Substitutions in a minibinder against a DUF4154 domain-containing protein

The target is a DUF4154 domain-containing protein from Pseudomonadota.

Target sequence: MVSVFSTDDALLLRRAIELVKWVILCCCVSQSSQADELNLEYKVKAAYLYNFTKFITWPEKTSPTFNICILGHDPFGSLLSPLEGKTVQDKPIRLFKFDTPKQAKDCDIAYFDNPEQRADLALPGVLLVGSLKKSLTVSSEPFFAESGGMIGFALDDGKVKLHLNLKALKQSGFNVSAKLIEVATLVEGTEHE

Starting binder: QLFDFDFSDDDDDDFDLFQYLINAYYYFKERGMSDEDLFKYLQSKLPGYDDDLIYMFFKILLQ

Predicted structure:
Amino acid sequence: MVSVFSTDDALLLRRAIELVKWVILCCCVSQSSQADELNLEYKVKAAYLYNFTKFITWPEKTSPTFNICILGHDPFGSLLSPLEGKTVQDKPIRLFKFDTPKQAKDCDIAYFDNPEQRADLALPGVLLVGSLKKSLTVSSEPFFAESGGMIGFALDDGKVKLHLNLKALKQSGFNVSAKLIEVATLVEGTEHE
Amino acid sequence: QLFDFDFSDDDDDDFDLFQYLINAYYYFKERGMSDEDLFKYLQSKLPGYDDDLIYMFFKILLQ
Repeated sequence: MVSVFSTDDALLLRRAIELVKWVILCCCVSQSSQADELNLEYKVKAAYLYNFTKFITWPEKTSPTFNICILGHDPFGSLLSPLEGKTVQDKPIRLFKFDTPKQAKDCDIAYFDNPEQRADLALPGVLLVGSLKKSLTVSSEPFFAESGGMIGFALDDGKVKLHLNLKALKQSGFNVSAKLIEVATLVEGTEHE
Repeated sequence: QLFDFDFSDDDDDDFDLFQYLINAYYYFKERGMSDEDLFKYLQSKLPGYDDDLIYMFFKILLQ
């Protein structure tokens, strides 16, 4: 008789099922870690956008509001919501989402996301900066500051770093605090049009 | 390590405080601290939400 004890088989099956449950749990934790890294990236970028309103001086005071505009794809979603109505230099912040640069005439900050994360055909944000000379131009587009934009977000080992084109900033009449310059990477950009 | 951050050396500039908050966020997130635990820790080290910069930093990160 070659019969195996069914009780022993049931225990081995239960132990195998429990091991599979632990493996599945570990995989879920790994996926959650990736989502947390993306969320952390844009939380830090949102904090920097607010920080710029405190440590950069705009050349003109023409609008009754301080307008923060997302042009095209909006990776922030609700992350910028705490800024709405917050006062900077006696102006309430207003948040705008525009699909085209023509809508963005009165932006104090104009943000462009990385074009690779857009589902539609999109022009690089650096090609649009010439029409946005009154705006602080900010982008996660690779080499944005180096290519003639004002402020680029770059990733270094998963951490958000700032690239500043001081020439572009100064030519548009922006003043940047010495402390912001100290923590940033200064780049020499090419001028576009 | 958590107690190695000393705000008294950087009290003169709100930007130094902002940069400290960014660096602390990265430091503790890399070590697996939850957002909730991190905010409790930083609140204990920053005995006021009254600072506009600190308050807005936490509102953005607590969403």

Every structure and outcome here is a computational prediction, and none has been checked by experiment.

1. The first mutant changes D to E at position 6, and predicted binding is essentially unchanged. Neither side chain makes lasting contact with the target from this binder loop, and both carry a negative charge. The starting binder remains the working design.

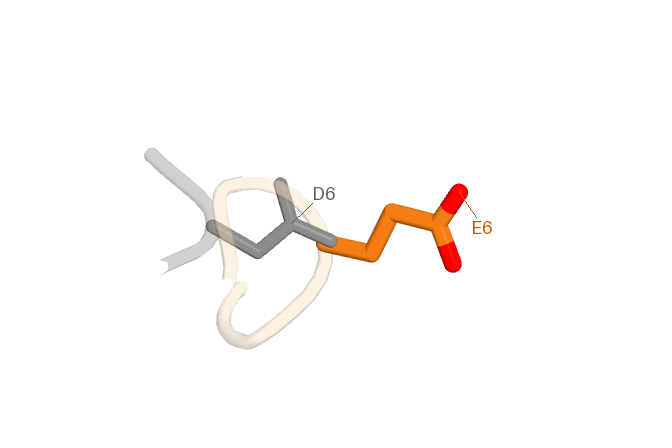
D to E at binder position 6, with no target residue near enough to draw; close-ups show the old side chain in gray, the new one in orange and target residues in blue. Throughout, dashed lines are the polar contacts of just the one model drawn; some don't hold up in repeat predictions, and the text doesn't count them.

2. Changing D to G at position 35, L to V at 53 and K to W at 59 is predicted to diminish binding. In the working design, D35 in helix 2 forms a salt bridge with target K43, while in helix 3, L53 rests against target Y50 and K59 against target P82. Glycine cannot form that bridge, valine has less reach, and tryptophan adds bulk. The mutant cannot be placed reliably on the target, so the cause is uncertain, and it is dropped.

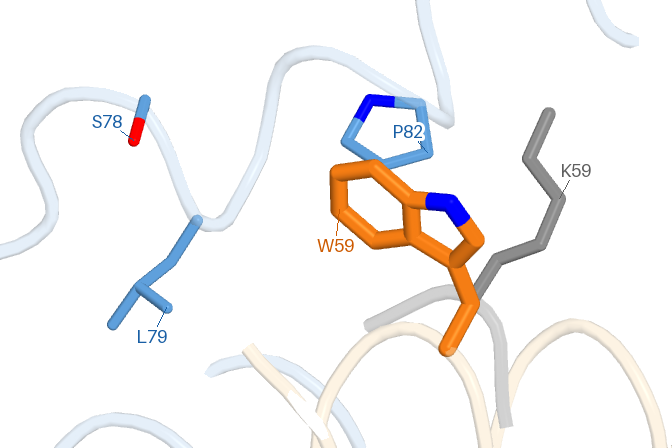
K to W at binder position 59, with target S78, L79 and P82.

3. With F to M at position 15 and F to H at 28, both in helix 1, predicted binding is stronger. Binder F15 lies against target N51, F55, K179, L180 and V183, whereas M15 keeps F55, K179 and L180. Flexible methionine may fit this largely nonpolar patch more comfortably than a rigid ring. Position 28 makes no consistent contact before or after, but its contribution cannot be separated out. Both substitutions enter the working design.

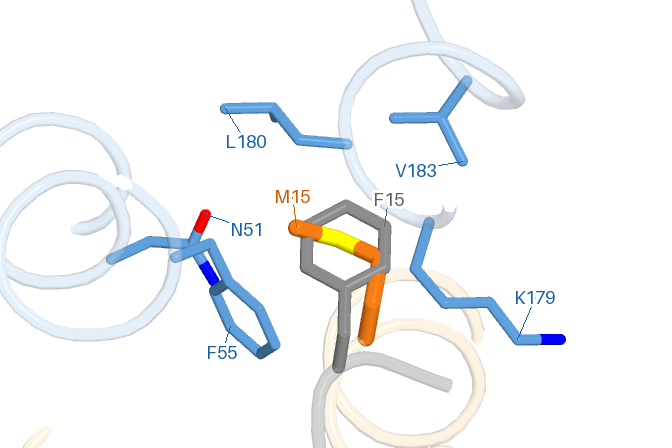
F to M at binder position 15, with target N51, F55, K179, L180 and V183.

4. The modelled interface deteriorates with F to L at position 18 and E to D at 30. In helix 1 of the working design, F18 covers target A47, Y48 and N51, and E30 forms a salt bridge with target K159. Leucine offers less surface, and the shorter aspartate may struggle to reach the lysine. No dependable model of the complex settles which matters, and neither is kept.

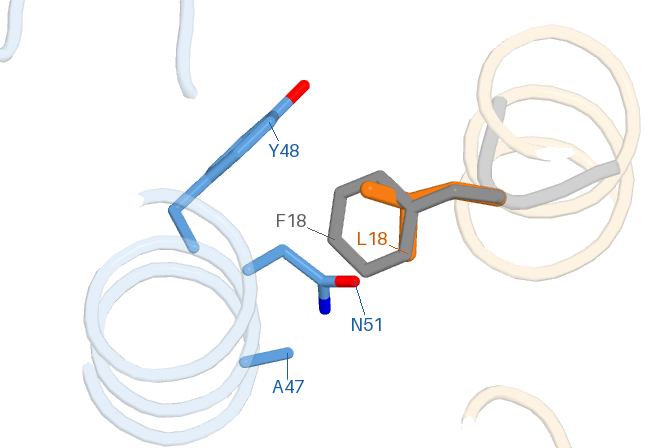
F to L at binder position 18, with target A47, Y48 and N51.

5. This mutant combines I to K at position 22 with L to M at 53, and predicted binding is weaker. Binder I22 in helix 1 only grazes target V44, while L53 meets target Y50 and F55. A charge beside the nonpolar valine could be costly, as could reshaping the contact with the aromatic rings. The mutant's placement is too uncertain to tell, and the working design stands.

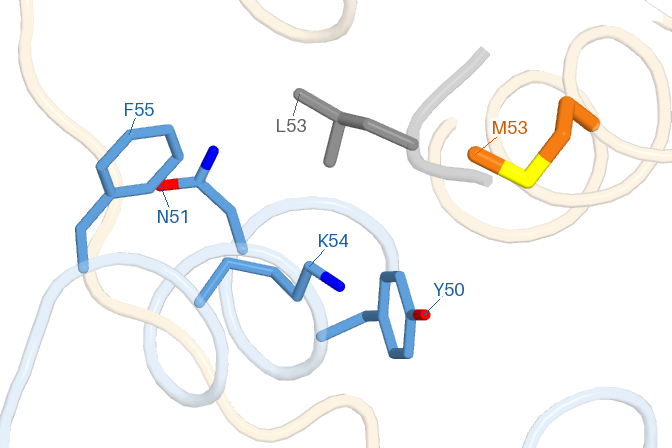
L to M at binder position 53, overlaid on the earlier design's pose, with target Y50, N51, K54 and F55.

6. Together, M to Q at position 15, Y to L at 25 and M to H at 56 are predicted to diminish binding sharply. Binder M15 sits against target F55, K179 and L180, Y25 in helix 1 against target L40 and V44, and M56 in helix 3 against target Y50, P82, L83 and K86. Replacing the methionines with polar residues plausibly spoils hydrophobic packing, though the mutant yields no trustworthy arrangement to inspect. It is discarded.

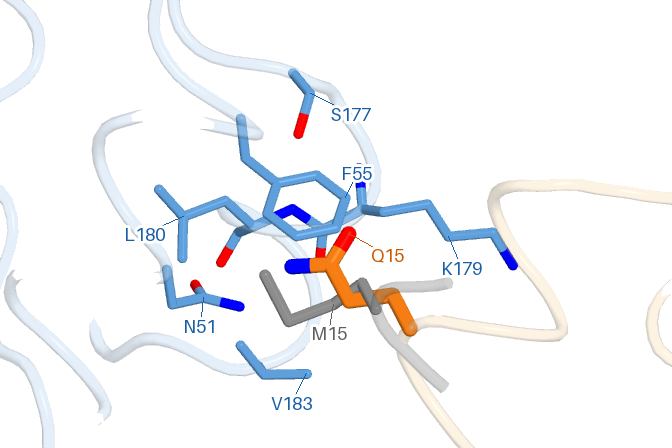
M to Q at binder position 15, overlaid on the earlier design's pose, with target N51, F55, S177, K179, L180 and V183.

7. A single substitution in helix 3, F to Y at position 57, is predicted to boost binding. Binder F57 touches target A47, whereas Y57 lies against target Y50 and hydrogen bonds to target N51. The added hydroxyl probably lets the ring engage a polar partner while still packing. Binder I22 and L61 also gain contact with target V44, and binder I60 with target Y50, although binder D52 loses its hydrogen bond to that tyrosine. The working design adopts Y57.

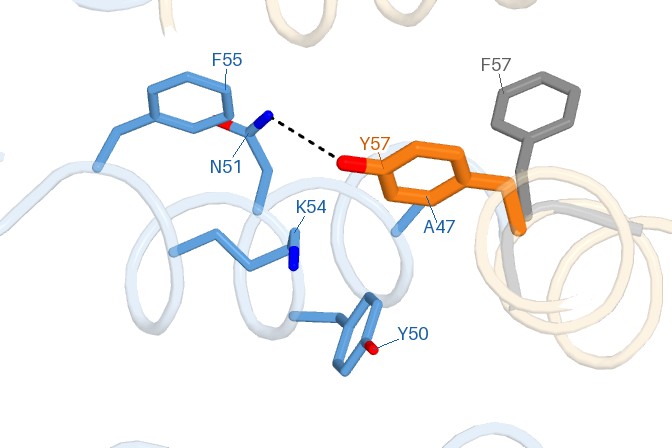
F to Y at binder position 57, with target A47, Y50, N51, K54 and F55.

8. Predicted binding is much weaker after K to F at position 29 and L to I at 61. Binder K29 in helix 1 leans on target L40. Binder L61 in helix 3 nestles against target K43, V44 and A47, and its backbone hydrogen bonds to K43. A bulky ring at 29, or isoleucine's branching near the backbone at 61, may fit poorly, but no reliable complex emerges to confirm either. Both are set aside.

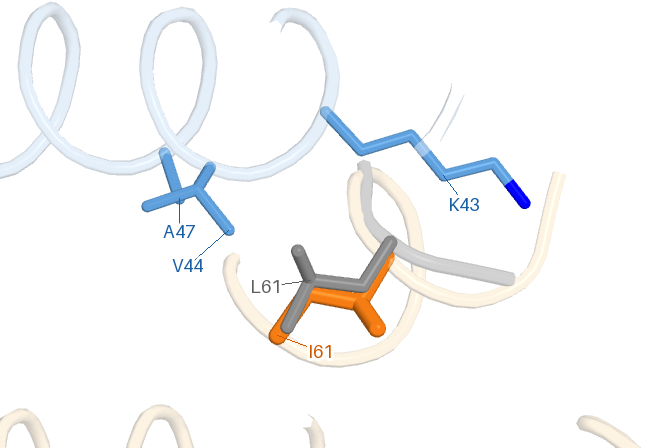
L to I at binder position 61, with target K43, V44 and A47.

9. With Y to R at position 49 and K to D at 59, the modelled interface improves. Binder position 49, in a loop, has no persistent contact either way, and D59 touches target P82 just as K59 did. Binder D52 loses its salt bridge with target K86. A negative charge at 59 might suit the neighborhood of that lysine, but the contacts do not explain the gain. Both substitutions are carried forward.

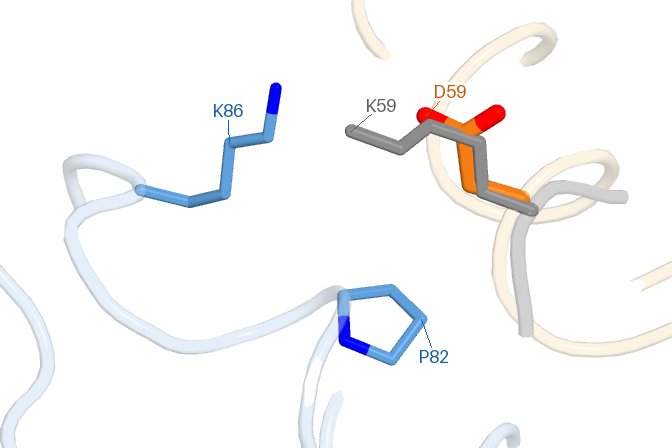
K to D at binder position 59, with target P82 and K86.

10. Tested alone, Y to L at position 25 makes predicted binding stronger. Binder L25 keeps the contact with target L40 and gives up the one with V44. Binder I60 gains target P82, while binder L61 loses its backbone hydrogen bond to target K43. The smaller nonpolar side chain may let the helices settle more favorably. This suggests that the loss in mutant 6 owes more to its other substitutions. L25 joins the working design.

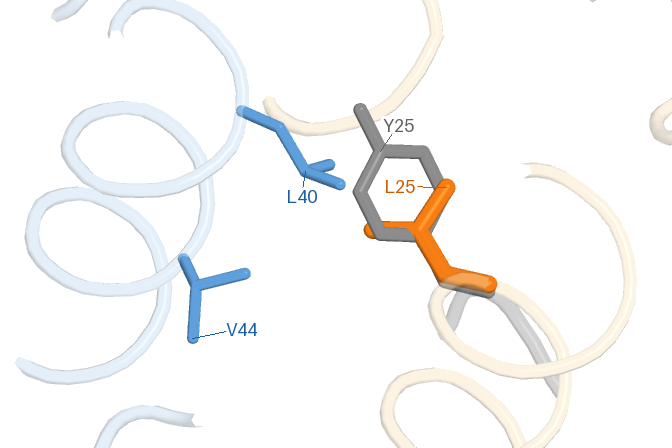
Y to L at binder position 25, with the old binder overlaid on the new pose, beside target L40 and V44.

11. Next come D to P at position 9, D to N at 35 and F to K at 39, which together are predicted to boost binding. Binder position 9 in a loop and position 39 in helix 2 have no stable target contact before or after. Binder D35 now only brushes target K43, as does N35, so there is no salt bridge to lose. Binder M56 gains contact with target L83, and binder L61 loses its packing against K43. These shifts offer no clear explanation, and all three substitutions are retained.

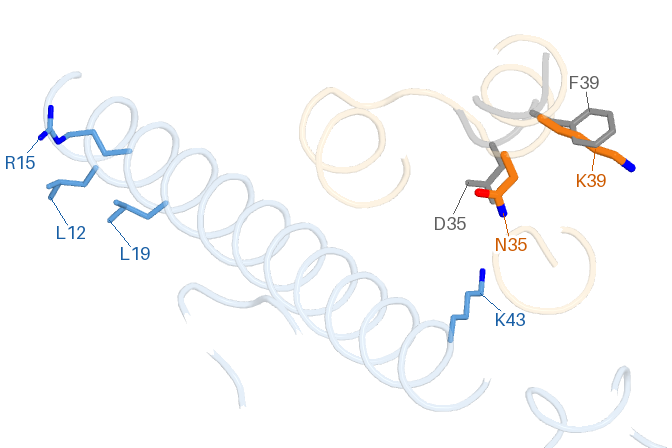
D to N at binder position 35 and F to K at 39, with target L12, R15, L19 and K43.

12. Pairing K to V at position 29 with M to L at 56 makes the modelled interface deteriorate greatly. Binder V29 packs against target L40, which K29 now scarcely reaches. Binder L56 keeps target Y50, P82 and K86 but loses L83, perhaps because leucine lacks methionine's reach. Binder I60 also loses target Y50. New contacts with target K54, from binder L53 and through a salt bridge from binder D14, evidently do not compensate. The mutant is dropped.

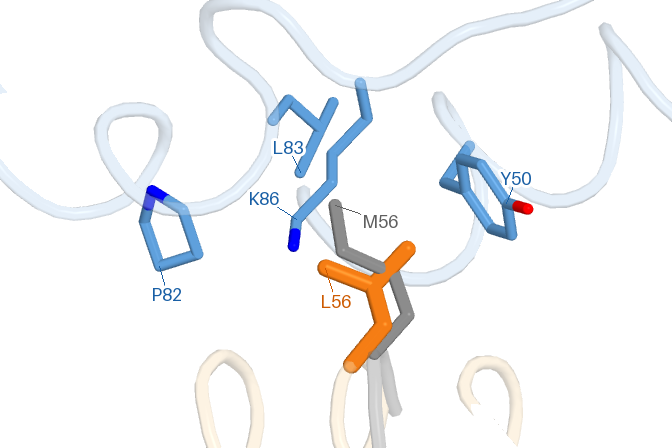
M to L at binder position 56, with target Y50, P82, L83 and K86.

13. For D to Q at position 4, K to V at 29 and Q to L at 43, predicted binding is weaker. Binder positions 4, in a loop, and 43, in helix 2, form no regular target contact in either design. Binder V29 again meets target L40, so the contacts leave the loss unexplained. Valine's poor helix-forming tendency is one possible cost. The working design is unchanged.

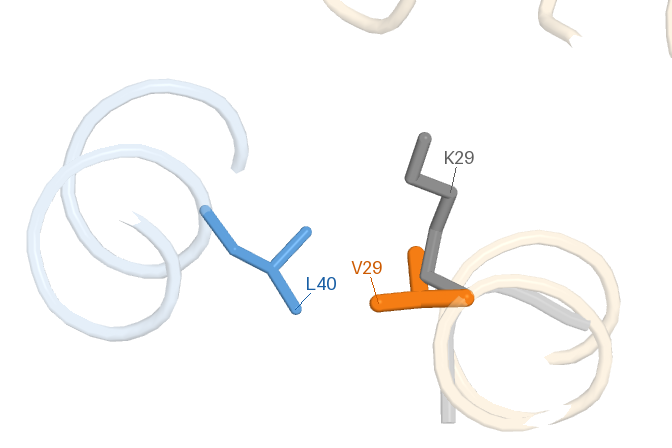
K to V at binder position 29, with target L40.

14. The combination of Y to F at position 27, K to V at 29 and M to L at 56 is predicted to diminish binding. Binder position 27 in helix 1 stays clear of the target, V29 meets target L40, and L56 again misses target L83. Binder L53 gains target Y50, but binder I60 loses it, and binder Y57 loses its hydrogen bond to target N51. The recurring losses hint that methionine fits better at 56, although L56 is never tested without V29. None of these substitutions is kept.

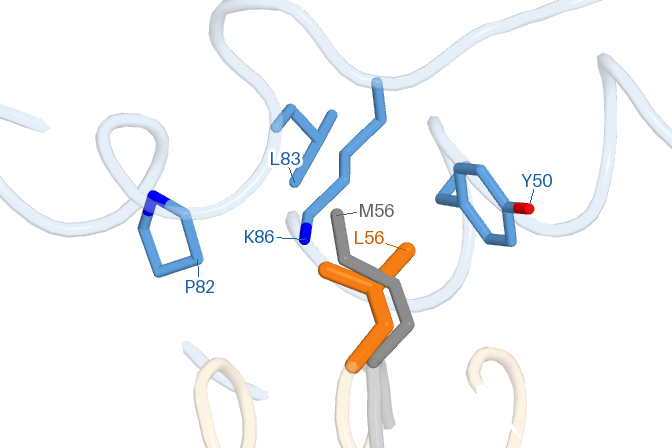
M to L at binder position 56, shown with target Y50, P82, L83 and K86.

15. With D to Q at position 51, the modelled interface deteriorates. Neither residue holds a contact with the target from this binder loop. Elsewhere, binder M15 gains target N51, while binder M56 loses target P82. The aspartate may help position the adjoining helix 3, an indirect role that glutamine might not fill. D51 stays.

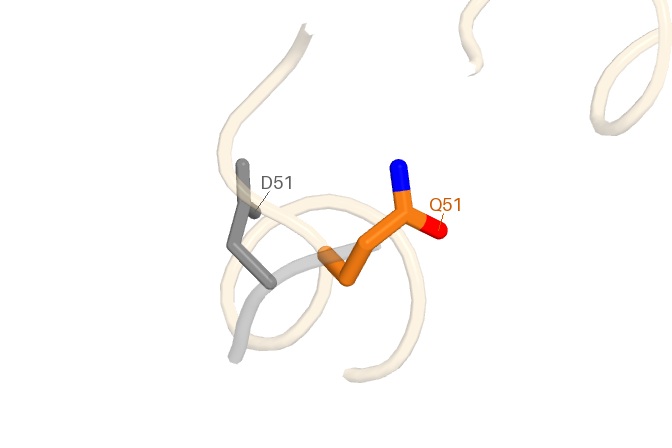
D to Q at binder position 51, with no target residue near enough to draw.

The best design overall is mutant 11, whose predicted binding is much stronger than the starting binder's and whose interface is modelled with confidence. It carries P9, M15, L25, H28, N35, K39, R49, Y57 and D59.

Final binder: QLFDFDFSPDDDDDMDLFQYLINALYYHKERGMSNEDLKKYLQSKLPGRDDDLIYMYFDILLQ

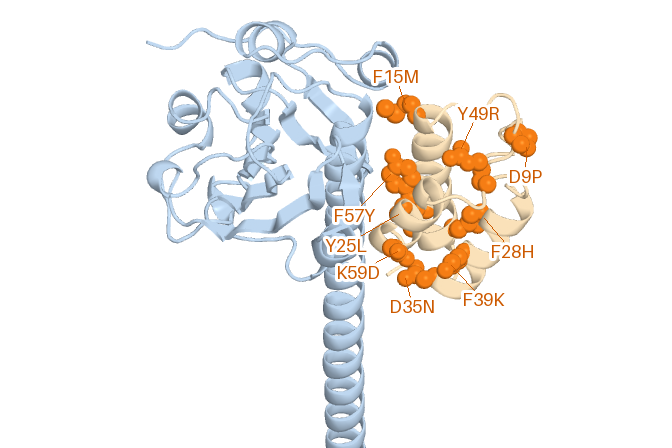
The final complex, with the target in pale blue, the binder in pale orange and side chains that differ from the start as orange spheres.

The predictions favor a largely nonpolar face formed by binder helices 1 and 3. In helix 1, flexible M15 meets target F55, K179, L180 and V183, aromatic F18 covers target A47, Y48 and N51, and aliphatic I22 and L25 meet target V44 and L40 respectively. In helix 3, M56 and I60 share target Y50, P82 and L83, while L61 meets target V44 and A47. The individually supported choices are leucine at 25, aspartate at 51, and tyrosine at 57, which hydrogen bonds to target N51.

Polar contacts complete the modelled interface: binder D13 forms a salt bridge with target K179, and binder Y26 and Q63 hydrogen bond to the backbone of target V160 and L79 respectively. The predictions lean against polar residues at binder positions 15, 22 and 56, leucine at 18 or 56, isoleucine at 61, and valine or phenylalanine at 29, although each of these is tested only alongside other substitutions.